Interviewer: What is the target, and where is its binding site?

Designer: It is a bacterial helix-turn-helix regulatory protein of the LysR family, possibly just one domain of it. The site spans helices and nearby loops, mixing hydrophobic and charged side chains. Every structure and change in binding here is computed, not measured.

Interviewer: The target sequence is: MESQNEKYKKLRMLDIDDLILLQHLLNGGRPSTGAQILGLTPPAVSHRLRKIEDVFQIKLFDRVGSRLNLNQAGRALSEKADRALMLMSN

The starting minibinder, 89 residues long, is: MSEEERRRLQRHHVDFLAAVQILLIGRRYGGEGLEREARVLARELVKSEEGRRFAERFVEEFRRSGHFSDEEIEAIEEVLREELERVLA

Co-folded model of the target and the binder:
Amino acid sequence: MESQNEKYKKLRMLDIDDLILLQHLLNGGRPSTGAQILGLTPPAVSHRLRKIEDVFQIKLFDRVGSRLNLNQAGRALSEKADRALMLMSN
Amino acid sequence: MSEEERRRLQRHHVDFLAAVQILLIGRRYGGEGLEREARVLARELVKSEEGRRFAERFVEEFRRSGHFSDEEIEAIEEVLREELERVLA
């Protein structure tokens, strides 16, 4: 049975790697290249993208064949992630 | 409800959640630039009465769910209140 702490961690948190992944997709990058950037396997990136959608409780990505695209909501979120990362880099 | 109205509510939802996540990440990792960006997003949300009611509803939902700690809820409420005061000033 999932603990309360694990449930809350899954539901409440994005981290820096999540922002980087969103920025990468916004720039037209593929999930596989995002996996390389973050030191993750392709399945781990897929799980992380699903967790991001769970945090926001809204669909952010559309799958067309083998491609993963940001939908309108996903682009809006990723633009905010991009701005946040730019502010962190000074 | 019209299609346009549904899309506007969805945008408020994304904006609110993005602002909350960026704020909490900024406070966890000490990024003042992240907190400033979260405040910009919160200010845009609270500029309209519709956005304000949306934010109030989701803060209540977050509190009721146990999704966030009391300290996190208070941080979110503080930012929303302060940005609303700036809009109304």

Is I25R, in the binder's first helix, likely to harm binding?

Designer: The starting design has no reliable placement on the target, so its contacts, including those of Ile25, are unknown. Yes, the replacement is predicted to be harmful. This candidate cannot be placed reliably either.

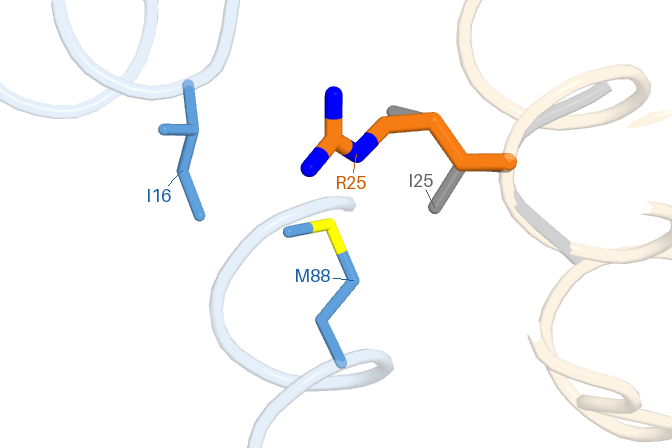
I25R near target Ile16 and Met88, with the old binder overlaid on the new pose, the old side chain gray, the new one orange and target residues blue. In every panel, a dashed line is a polar contact in that particular model; the text follows the consensus of the predictions, so the two can differ.

Interviewer: How does E37K, in the second helix, affect the bound state?

Designer: It is predicted to destabilise it. The charge reverses, but without a dependable pose I cannot name a partner that would feel the change.

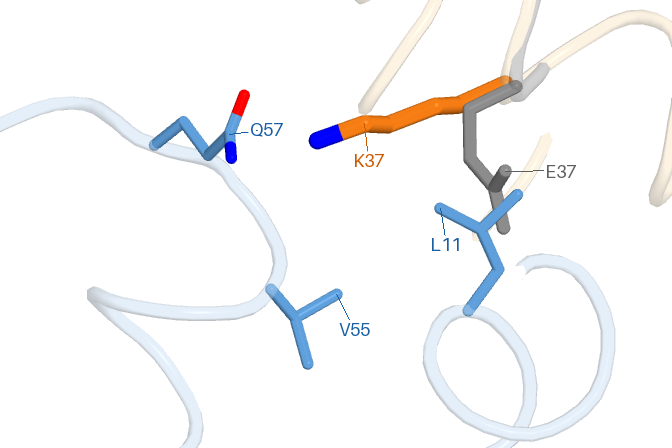
E37K overlaid on the new pose, with target Leu11, Val55 and Gln57.

Interviewer: Does Q21I in the first helix, with H67G in a loop, gain affinity?

Designer: No, predicted affinity falls. The placement stays uncertain, and the two effects cannot be separated.

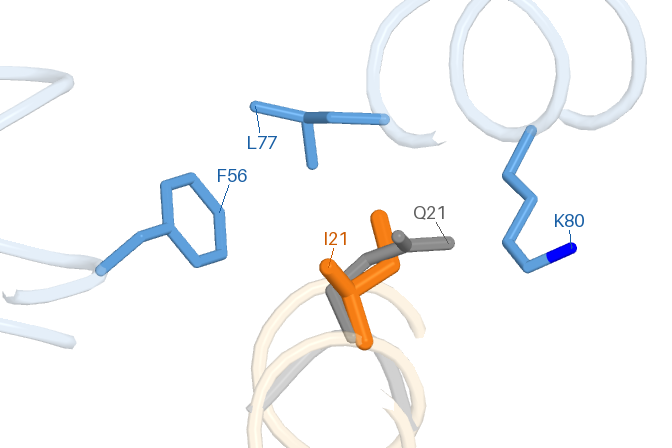
Q21I overlaid on the new pose, with target Phe56, Leu77 and Lys80.

Interviewer: What's the verdict on A18V, in the first helix?

Designer: Unfavorable, with weaker predicted binding. Valine is bulkier and less suited to helices than alanine, though no trustworthy contacts confirm either explanation.

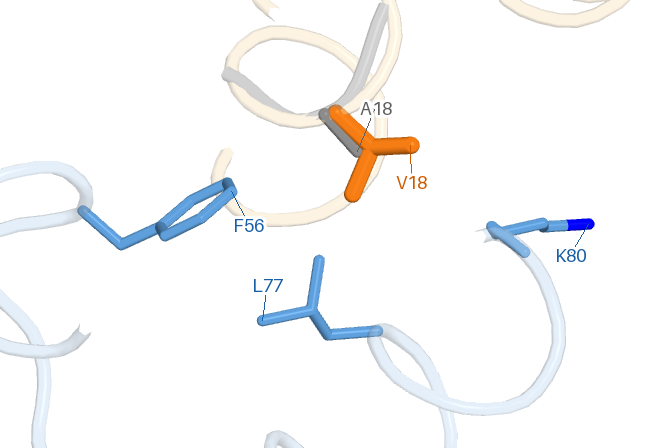
A18V with target Phe56, Leu77 and Lys80.

Interviewer: Would V14W, in the same helix, give me a better binder?

Designer: No, a worse one is expected. Tryptophan needs much more room, but where it would lie on the target is unresolved.

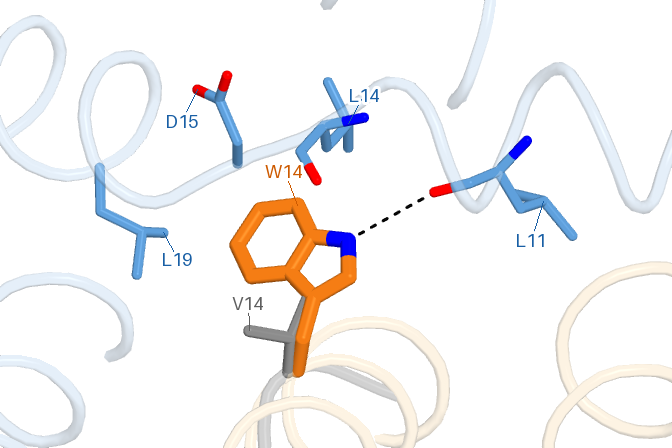
V14W overlaid on the new pose, with target Leu11, Leu14, Asp15 and Leu19.

Interviewer: Is I22E in the first helix, with L34M in the second, likely to be harmful?

Designer: Yes, according to the prediction. One adds a charge and the other flexibility, but no settled pose shows which matters.

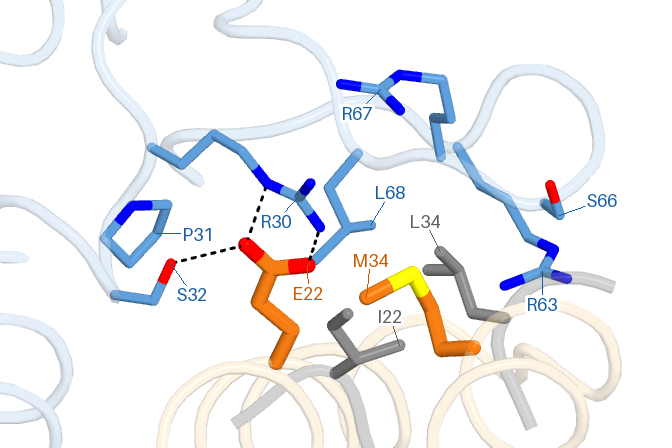
L34M and I22E overlaid on the new pose, with target Arg30, Pro31, Arg63 and Leu68.

Interviewer: What do R7N and L34P, in those same two helices, do to the bound state?

Designer: The modelled bound state is destabilised, and the placement remains doubtful. Proline may disturb the second helix, although its effect is not isolated. The start remains the best design so far.

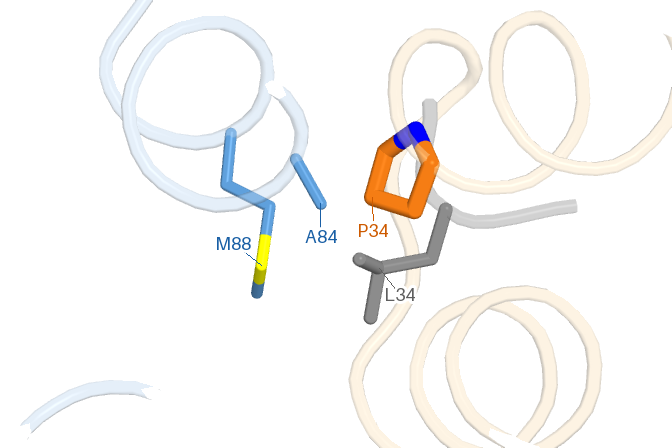
L34P with target Ala84 and Met88.

Interviewer: Does G33A in the second helix, with F58M in the third, raise affinity?

Designer: Yes, predicted affinity improves greatly, and both carry forward. The binder now has a credible pose, yet its Ala33 only grazes target Leu87, and its Met58 only brushes target Phe56. Such light contacts do not explain the gain. Alanine may steady the helix and methionine may ease packing, but neither can take the credit alone.

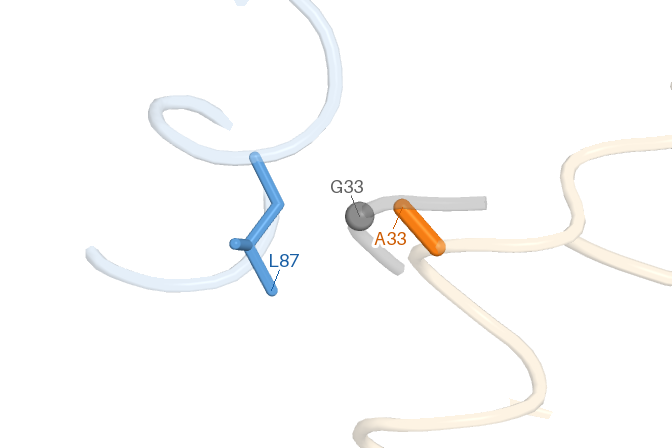
G33A with target Leu87.

Interviewer: In that design, the binder's loop residue Phe68 rests against target Leu14 and Val55. What's the verdict on F68M?

Designer: Unfavorable: computed binding weakens. Met68 keeps no lasting contact with the target, and binder Ile25 loses target Ile16. The broad aromatic ring probably fills this hydrophobic spot better than a flexible chain.

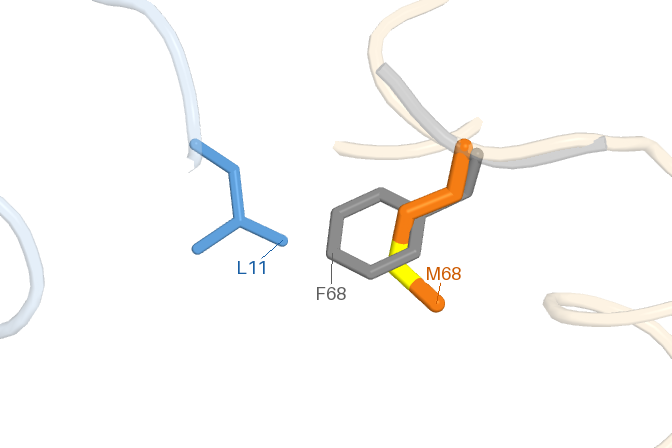
F68M overlaid on the new pose, with target Leu11.

Interviewer: Binder Gln21 lies against target Leu14 and Leu19. Is the Q21M candidate better than the best design so far?

Designer: Yes, it is predicted to bind better, and it carries forward. Met21 keeps both leucines and reaches target Leu22. Nearby, binder Val20 gains target Phe56, while binder Leu17 trades target Ile58 for Leu60. A nonpolar chain likely suits this leucine cluster better than an amide, which must give up hydrogen bonds to water when buried.

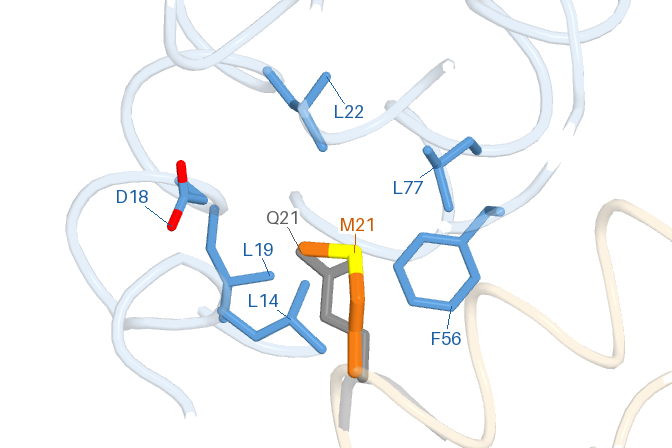
Q21M with target Leu14, Leu19, Leu22 and Phe56.

Interviewer: Binder Ala33 skims target Leu87, and binder Leu34 sits against target Ala84 and Met88. Would A33Q with L34K give me a better binder?

Designer: No, a far worse one is predicted, and the pose becomes unreliable again. Putting charged lysine on a nonpolar patch is a plausible cause, but the larger residue at position 33 could also contribute.

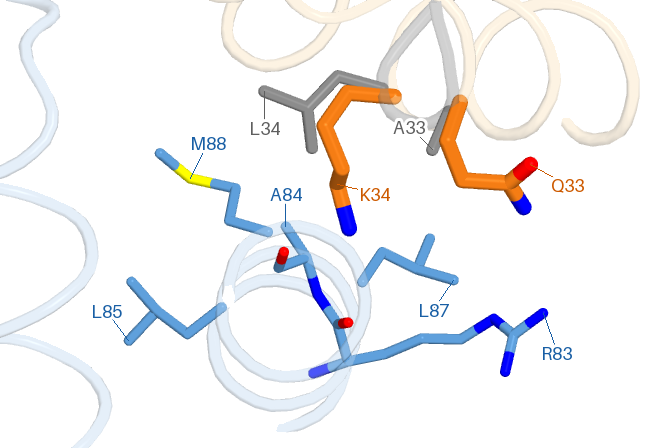
L34K and A33Q laid onto the earlier design's pose, with target Ala84, Leu87 and Met88.

Interviewer: Leu17, in the binder's first helix, touches target Phe56, Leu60 and Leu77. Is L17T likely to be harmful?

Designer: No, it is predicted to be beneficial, and it joins the best design so far. Thr17 keeps Phe56 and Leu77 but lets go of Leu60, while binder Met21 gains target Phe56 and loses Leu22. The smaller side chain may let its neighbours settle around Phe56, although the contacts alone show no obvious advantage.

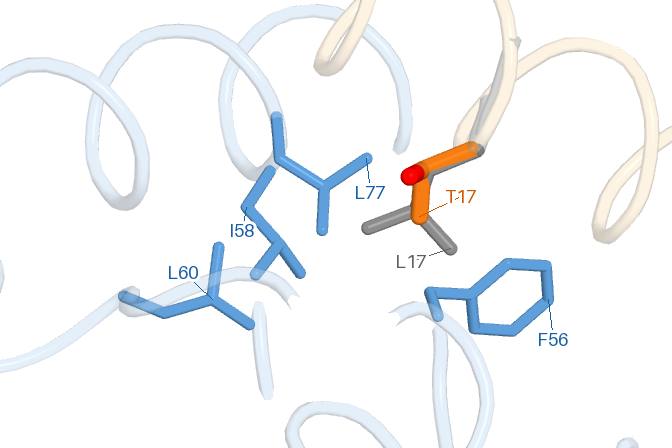
L17T with target Phe56, Ile58, Leu60 and Leu77.

Interviewer: His13, in the binder's first helix, hydrogen-bonds to the backbone of target Phe56 and Gln57 and touches Ile58. Binder His67 leans on target Val55. How does H13M with H67D affect the bound state?

Designer: It is strongly destabilised in the prediction. Met13 keeps Ile58 but loses the backbone bonds, and binder Glu61 loses its hydrogen bond to Gln57. Asp67 retains Val55 and adds a salt bridge to target Lys51. That bridge probably cannot repay the lost hydrogen bonds, though neither replacement is tested alone.

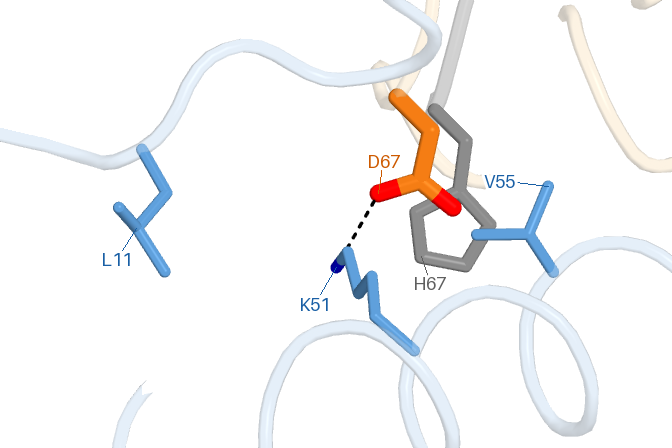
H67D with target Leu11, Lys51 and Val55.

Interviewer: Binder Met21 now contacts target Leu14 and Phe56. Further along the helix, Tyr29 hydrogen-bonds to target Asp15 and rests on Ile16. Does M21E with Y29A gain affinity?

Designer: No, predicted affinity drops sharply. Glu21 touches target Leu19 and Phe56 but sits near the like charge of target Asp18, and Ala29 makes no stable contact. Binder Arg28 also loses its salt bridge to target Asp15, binder Met58 loses Phe56, and binder Glu61 loses its bond to target Gln57. Charge repulsion and the missing tyrosine may both contribute.

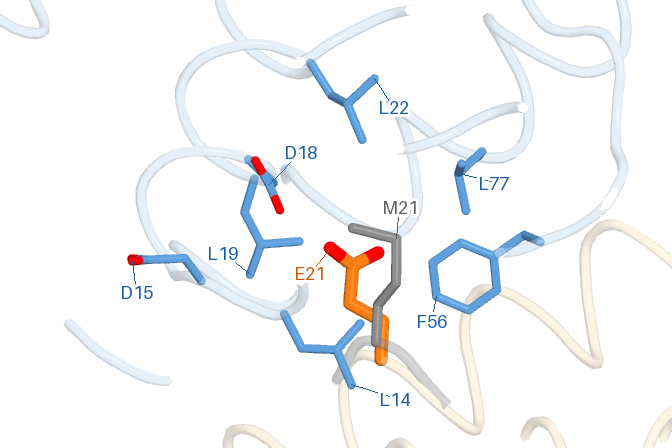
M21E with target Leu14, Asp18, Leu19 and Phe56.

Interviewer: Starting from those same Met21 contacts, what's the verdict on M21A alone?

Designer: Unfavorable, with weaker binding expected. Ala21 scarcely reaches target Leu11 and Leu14, and the pose shifts. Binder Gln10 moves from target Ala73 to Ile58, and binder Thr17 picks up target Val55. Binder His13 gains packing against target Phe56 but loses Ile58 and its backbone bond to Gln57. Position 21 seems to need reach as well as nonpolar character.

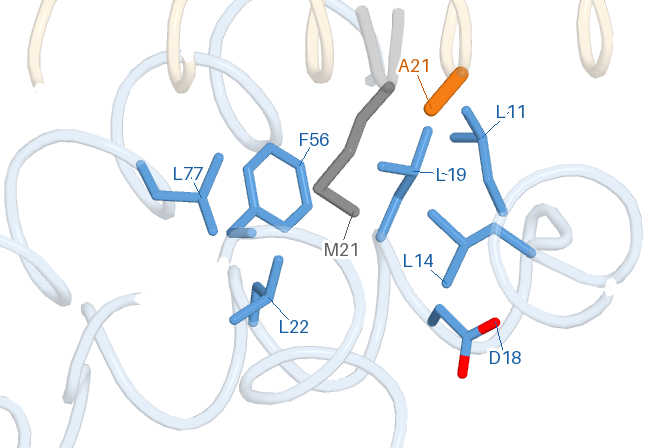
M21A with target Leu11, Leu14, Leu19 and Phe56.

Interviewer: Binder Val14 nestles among target Ala73, Ala76, Leu77 and Lys80. Is the V14Q candidate better than the best design so far?

Designer: No, it is predicted to be a poorer binder. Gln14 keeps only Ala73, which binder Gln10 loses. Binder His13, Met21 and Ile22 gain target Gln57, Leu77 and Lys80 respectively, apparently without compensating. A compact nonpolar side chain seems to fit best here, which also agrees with the tryptophan result.

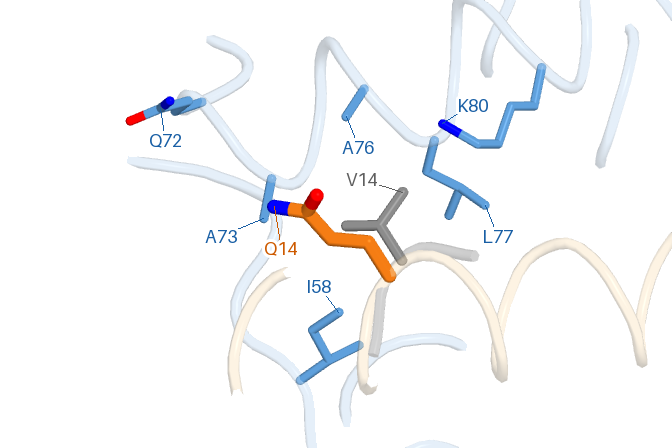
V14Q with target Ala73, Ala76, Leu77 and Lys80.

Interviewer: Which design is best overall?

Designer: The one carrying G33A, F58M, Q21M and L17T. It has a confidently modelled interface and is predicted to bind far better than the start.

Its sequence is: MSEEERRRLQRHHVDFTAAVMILLIGRRYGGEALEREARVLARELVKSEEGRRFAERMVEEFRRSGHFSDEEIEAIEEVLREELERVLA

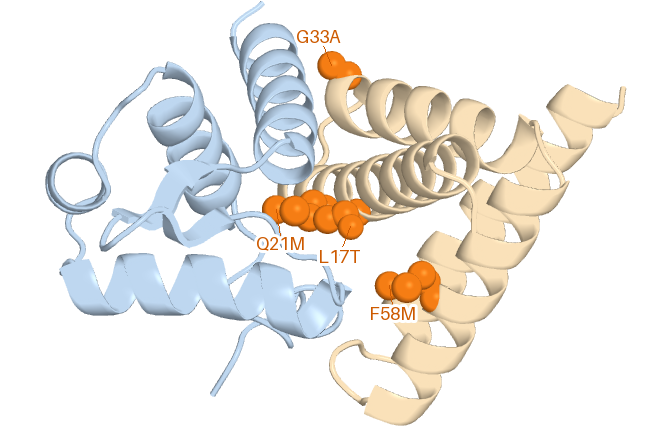
The final complex, with the target pale blue, the binder pale orange and side chains that differ from the start as orange spheres.

Interviewer: What does this target want from a binder?

Designer: The predictions favor a helix laid across the hydrophobic surface around target Leu14, Phe56 and Leu77, with side chains sized to fit. On the binder, that means compact valine at 14, threonine over leucine at 17, and long, nonpolar methionine at 21. Binder Ile25 and aromatic Phe68 extend the packing around target Leu14, while binder Leu34 covers target Ala84 and Met88. The binder's Ala33 and Met58 are supported only as a pair.

Polar contacts surround this core in the model. Binder His13 bonds to the target backbone, binder Arg28 and Tyr29 engage target Asp15, and binder Glu61 bonds to target Gln57. The binder's own Asp15 and Glu37 form salt bridges with target Lys80 and Arg83 respectively.

The predictions favor keeping those partners and avoiding a tiny or polar residue at 21, a bulky or polar one at 14, and loss of the ring at 68. Charges at 21 and 34 also look unfavorable, though that evidence comes from paired replacements.